# Side-chain requirements of a minibinder against the jim lovell BTB domain

This site on the BTB domain of Protein jim lovell, from Drosophila melanogaster, posed a mixed chemical problem. Aromatic and aliphatic side chains on its helices lay beside charged loops and a strand edge with exposed backbone groups, so a binder had to cover a greasy surface while accommodating polar neighbors.

Target sequence: VDVTLVCAETSIRAHKMVLSACSPFFQRVFAETPCKHPVIVLKDFRGWVVQAIVDFMYRGEISVPQ

Starting 89-residue minibinder: SPKLNKYRNAFEVLAHAVRLLLPPDPEDESEEVRKTRRRLRRLRKLLKKGDEKDEAEIRKLIREIASDLGLEVVEISEDGVRFRRKPPN

Predicted complex (target, then binder):
């Protein structure tokens, strides 16, 4: 892993390659960031929401609970 | 209405996914992206109202927004909403 996503109550470690392949937002952030291991703050996201979207990027599925 | 809670959770995921999965540049924002944002606003209004008679429109909007993001709805059940990557054409 080479990037950390920080939400309000949690953090998620991930791979830049996976995030960039799936997300124009992250592709742009990594192009603008010189840091080898960046920390990206997602202040409006709850942790379960970020985890669900990252799971989609890795496995192609999202499960949203009631 | 508690019967609509799964759709409120789905809305939260879709709203944030729009920020991450669609191009971020406002100057390059296509009509398709603007249409997706309009669908999100409509969905939010319906969920805020909480009228169960709107469930069919809520489901339709969720499917349309998901499709805009490259997702398809696999299942809507009492336990929640599941999405997967849309298959290639």

The binder laid its first helix across the target's nonpolar face and paired its second strand with the target's strand. Each variant was built from, and compared with, the best design so far, called the working design. All structures and outcomes came from prediction, and none was confirmed by experiment. Mutations always refer to the binder.

## N9F and L21F

For N9F with L21F, the predicted binding verdict was unfavorable. Binder N9, in the first helix, had touched target W48 and hydrogen-bonded to the P65 backbone. Phenylalanine spread over W48 and V64 through Q66 but could not make that bond, and the backbone pairing of binder D79 with Q66 also disappeared. Binder F21 extended its reach from target F56 to I53 and M57. The lost hydrogen bonds may have outweighed the added nonpolar contact.

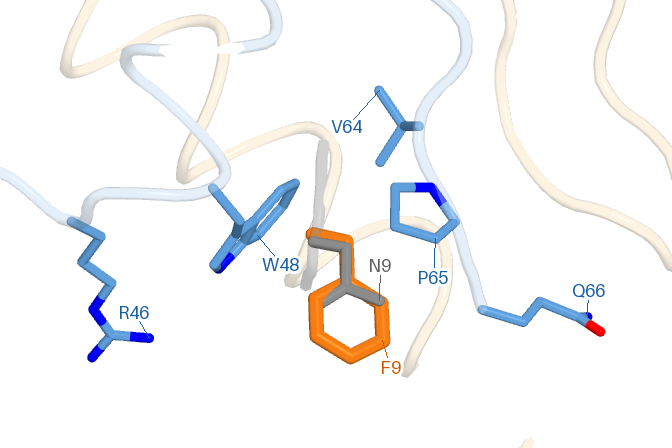
N9F beside target W48, V64, P65 and Q66, with the old side chain gray, the new one orange and target residues blue. Here and below, any dashes link polar atoms that lie close in one sampled model; some don't hold up in repeat predictions, and the text doesn't count them.

## L71P and F83L

Introducing L71P and F83L decreased predicted affinity. In the binder's second strand, L83 kept the backbone pairing and side-chain contact with target I62 but no longer reached V64. In its first strand, P71 still met target F56, although proline lacks an amide hydrogen and generally suits strands poorly. Either change could have been responsible.

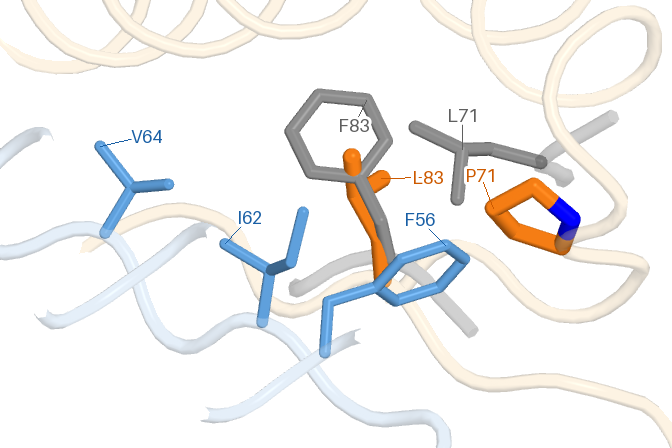
F83L and L71P with target F56, I62 and V64.

## K3A and E12L

K3A with E12L likely favored complex formation, and both were carried forward. Helix position 3 made no steady target contact before or after. Binder L12 replaced a salt bridge to target R46 with nonpolar contact against that arginine, while binder H16 gained a hydrogen bond to the R46 backbone. The helix may have settled better against this loop, though neither mutation was tested alone.

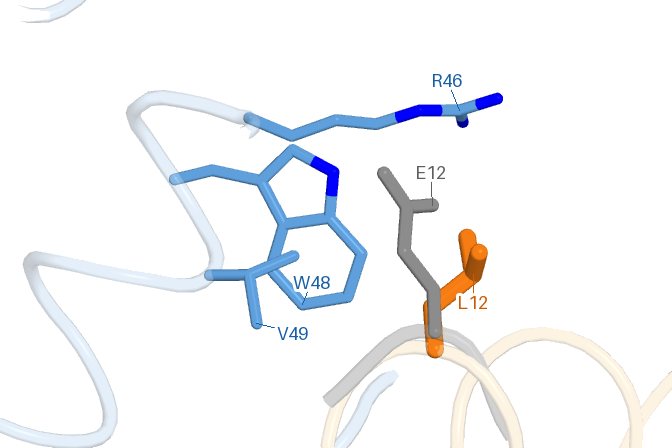
E12L with target R46, W48 and V49.

## R19W and L71R

The modelled verdict on R19W with L71R was strongly unfavorable. On the binder helix, tryptophan retained contact with target F45 but lost the arginine's hydrogen bond to the D44 backbone. Binder R71 still lay against target F56, now bringing a charge to that aromatic surface. Both were plausible costs.

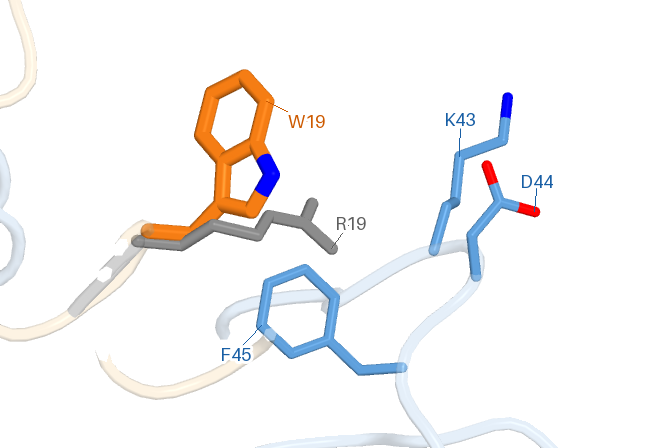
R19W with target K43, D44 and F45.

## L20E and V81F

L20E and V81F sharply lowered expected affinity, and no reliable bound arrangement emerged. Binder L20 had sat among target F25, F26, F45 and I53, while V81 had paired with the target V64 backbone. A carboxylate in that greasy pocket would be costly to strip of water, but the bulkier strand residue may also have contributed.

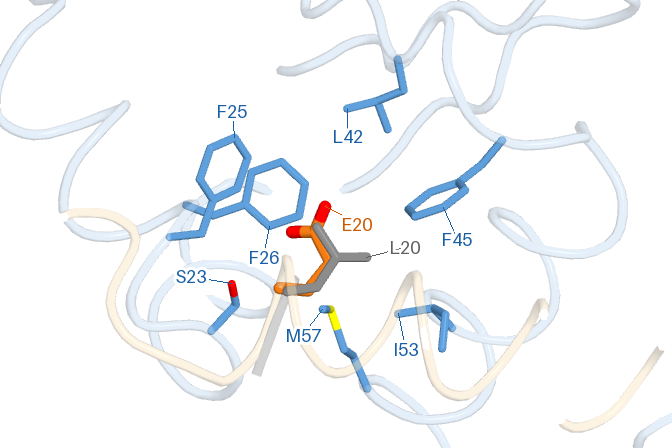
L20E with target S23, F25, F26, F45 and I53.

## N9Q and L12I

N9Q with L12I likely disfavored complex formation. The longer amide at binder position 9 lost the hydrogen bond to target P65 and only grazed W48, while I12 still touched target R46. As with N9F, the result suggested that asparagine fitted this backbone particularly well, although a second mutation again clouded the comparison.

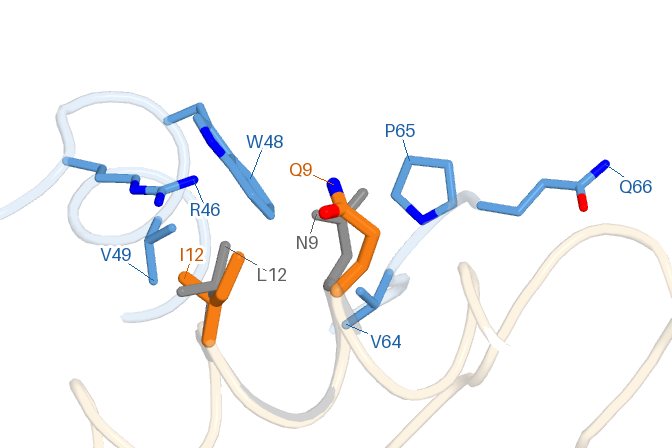
N9Q and L12I with target R46, W48, P65 and Q66.

## P24V and L71M

Looking at P24V with L71M, the computed verdict was favorable, and both entered the working design. In the loop after the binder helix, proline had only skimmed target P24 and R28; valine rested against both and against F25. Binder M71 preserved the contact with target F56. Fuller coverage by the loop offered the more visible explanation, but the credit could not be divided.

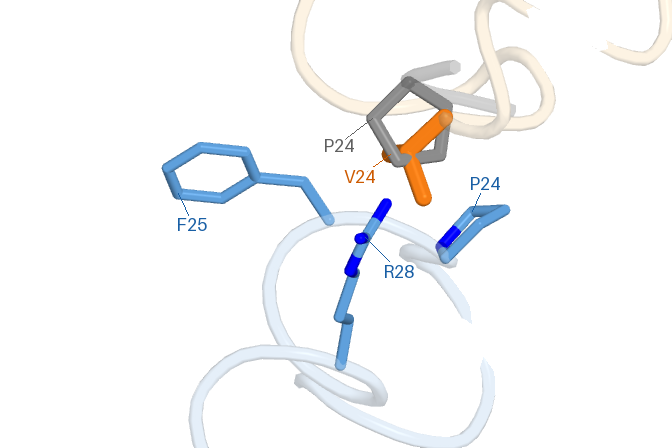
Binder P24V with target P24, F25 and R28.

## V13Y and F83H

Introducing V13Y and F83H greatly decreased predicted affinity. Binder V13 had fitted against target W48, V49 and V64. Tyrosine left the first two and reached toward A52, I53 and I62, perhaps because it was too large for the original space. Binder H83 kept its pairing with target I62 but lost V64, leaving a smaller, more polar ring on a nonpolar patch.

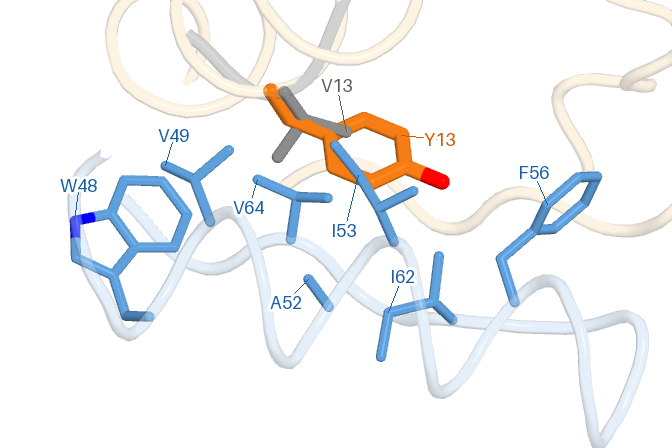
V13Y with target W48, V49, A52, I53, I62 and V64.

## L12K and E78H

L12K with E78H likely left complex formation about the same, and neither was kept. Binder L12 had by now only light contact with the target. Lysine lay against target W48, which may have offset its proximity to the like charge of R46. Binder loop position 78 merely brushed target Q66 as either residue.

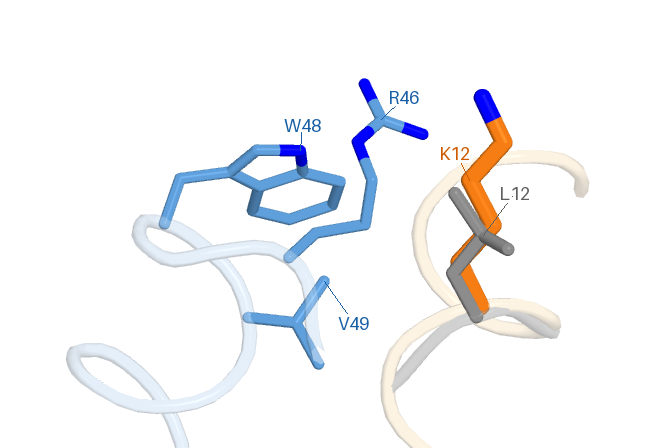
L12K with target R46, W48 and V49.

## F83K

The predicted verdict on F83K alone was strongly unfavorable. Lysine maintained the pairing with target I62 but lost V64, and binder R85 lost its hydrogen bonds to the target F56 and M57 backbones. A flexible, charged chain apparently could not replace the ring that covered this patch.

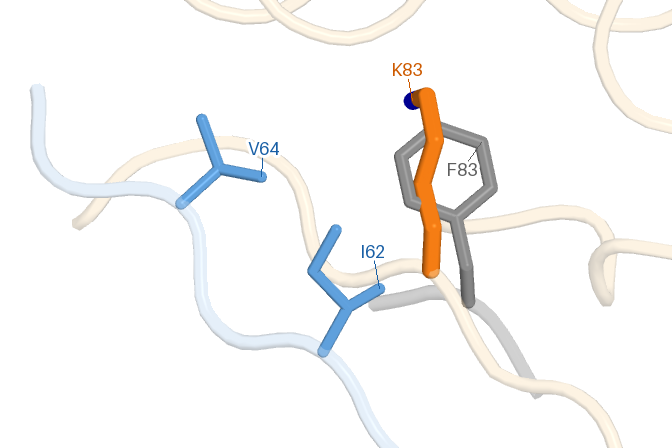
F83K with target I62 and V64.

## H16Y and L21V

H16Y and L21V together reduced modelled affinity. On the binder helix, Y16 retained the histidine's contacts and added a hydrogen bond to the target D44 backbone, while binder R19 lost its own bond there. The shorter V21 gave up even the leucine's faint contact with target F56 and M57. The exchanged bond may have gained nothing while nonpolar coverage shrank.

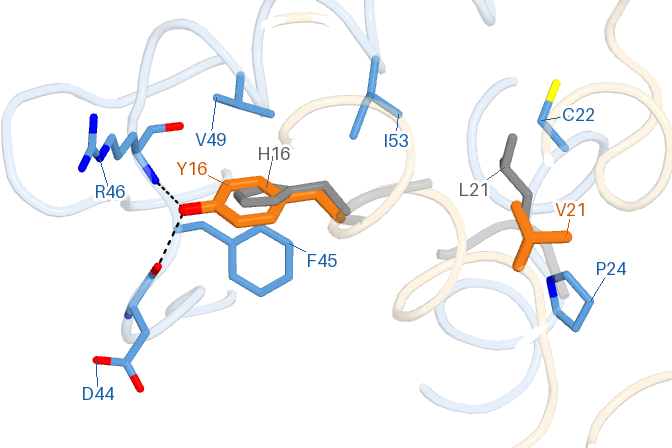
H16Y and L21V with target C22, P24, D44, F45, R46 and V49.

## L21F

L21F alone likely favored complex formation and was retained. Where leucine had only grazed the target, phenylalanine settled against I53, F56 and M57, presumably filling an underused hydrophobic space. This pointed to N9F as the liability in the earlier pairing, although the working design had since changed.

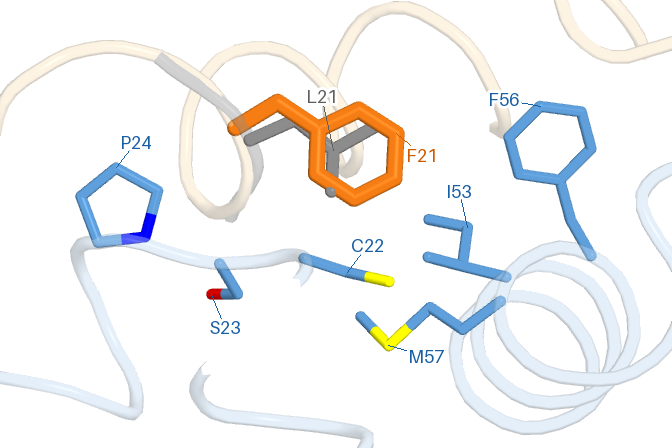
L21F with target I53, F56 and M57.

## R19M and L20Y

For R19M with L20Y, the computed verdict was unfavorable. Binder M19 touched target F25 and F45 but, like tryptophan, lost the bond to D44. Binder Y20 stayed in the leucine's pocket yet lost F45, and binder H16 parted from target R46. A larger residue may have shifted the helix away from that loop.

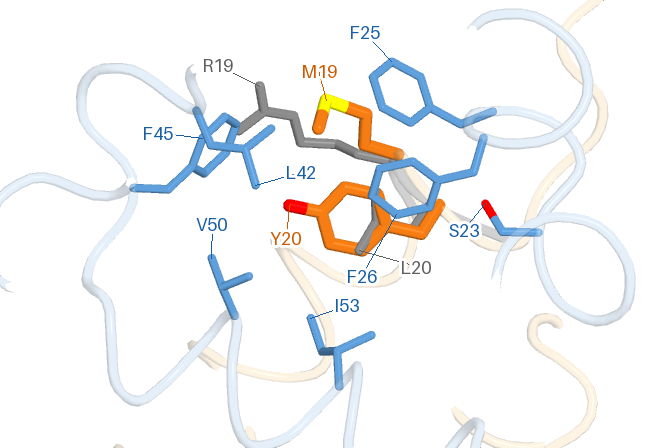
L20Y and R19M with target F25, F26, F45 and I53.

## E78H

Introducing E78H alone left predicted affinity essentially unchanged, and it was not adopted. Both side chains made only glancing contact with target Q66, so the charge at this peripheral loop position seemed to matter little.

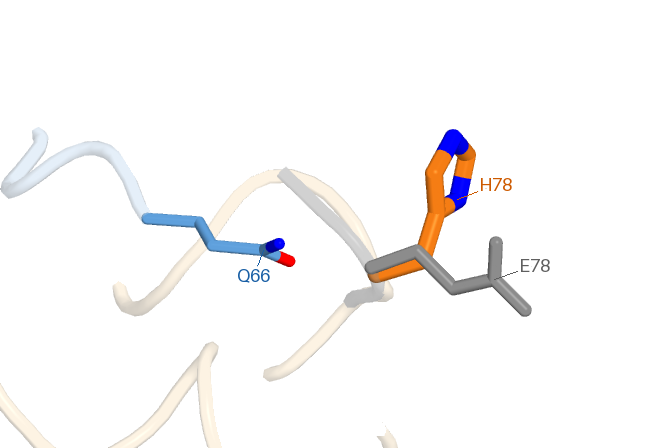
E78H with target Q66.

## F83E

F83E likely disfavored complex formation to a large degree. Glutamate made no steady target contact, losing the backbone pairing with I62 as well as the nonpolar contacts with I62 and V64. With F83K, it indicated that this patch tolerated neither sign of charge.

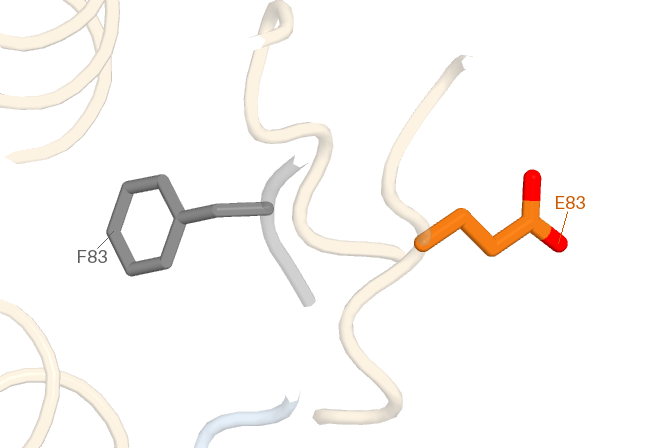
F83E, with the old binder laid onto the new pose and no target residue close enough to be drawn.

## K6M

Looking at K6M, the predicted verdict was unfavorable. Near the start of the binder helix, methionine pressed closer to target Q66 than lysine had, but binder N5 lost contact with Q66 and binder D79 lost its backbone pairing there. The new contact may have displaced more useful ones.

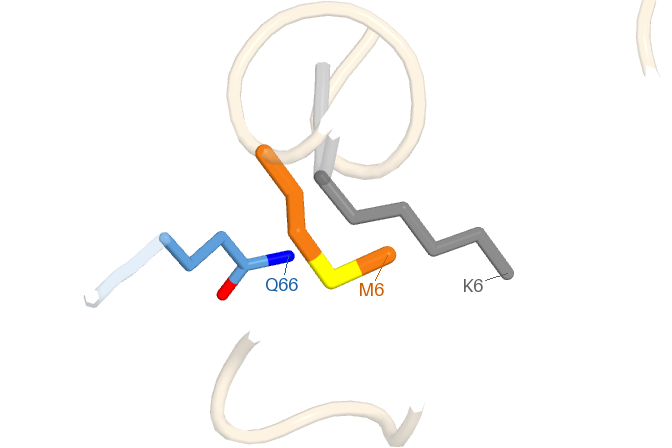
K6M with target Q66.

## A10L and R84Q

Introducing A10L and R84Q decreased expected affinity. Binder A10 had lightly touched target V64, whereas leucine found no steady partner. On the binder strand, Q84 still met target E61 but lacked the arginine's complementary charge. Weaker attraction or crowding by leucine was possible, though the contacts did not settle the cause.

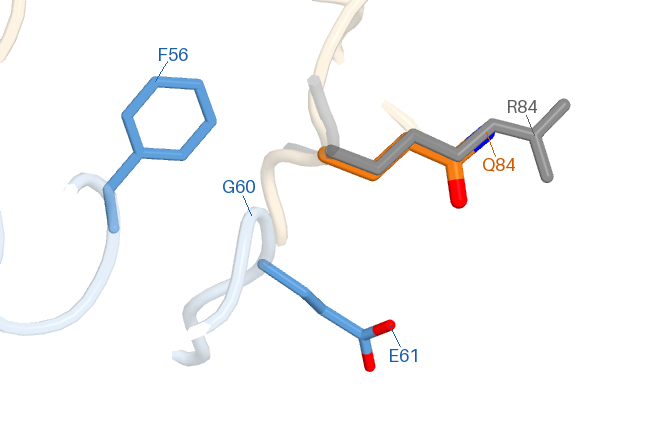
R84Q with target F56, G60 and E61.

## The resulting design and what the target wants

The best design carried K3A, E12L, L21F, P24V and L71M. It had a confidently modelled interface and was predicted to bind far better than the start.

Final sequence: SPALNKYRNAFLVLAHAVRLFLPVDPEDESEEVRKTRRRLRRLRKLLKKGDEKDEAEIRKLIREIASDLGMEVVEISEDGVRFRRKPPN

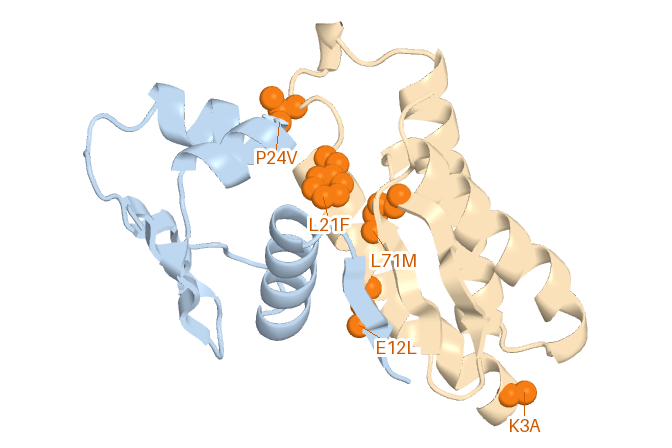
The final complex, with the target pale blue, the binder pale orange and side chains that differ from the start as orange spheres.

The predictions favored a nonpolar core with closely matched side-chain sizes. Single mutations gave the clearest evidence, supporting phenylalanine at binder position 83, over target I62 and V64, and at position 21, against I53, F56 and M57. Paired mutations suggested keeping a compact V13 by target W48 and V49, leucine at position 20 in the aromatic pocket, and nonpolar residues at positions 24 and 71.

Around this core, the favored designs held the target's backbone through binder N9, H16, R19 and R85 and through strand pairing from positions 79 to 85. Binder R82 and R84 faced target E61, whereas a salt bridge from position 12 appeared dispensable and position 78 was permissive. The predictions argued against charge at position 83, and less directly against charge at 20 or 71, extra bulk at 13 or 20, and nonpolar contact gained at the expense of hydrogen bonds to the target's backbone.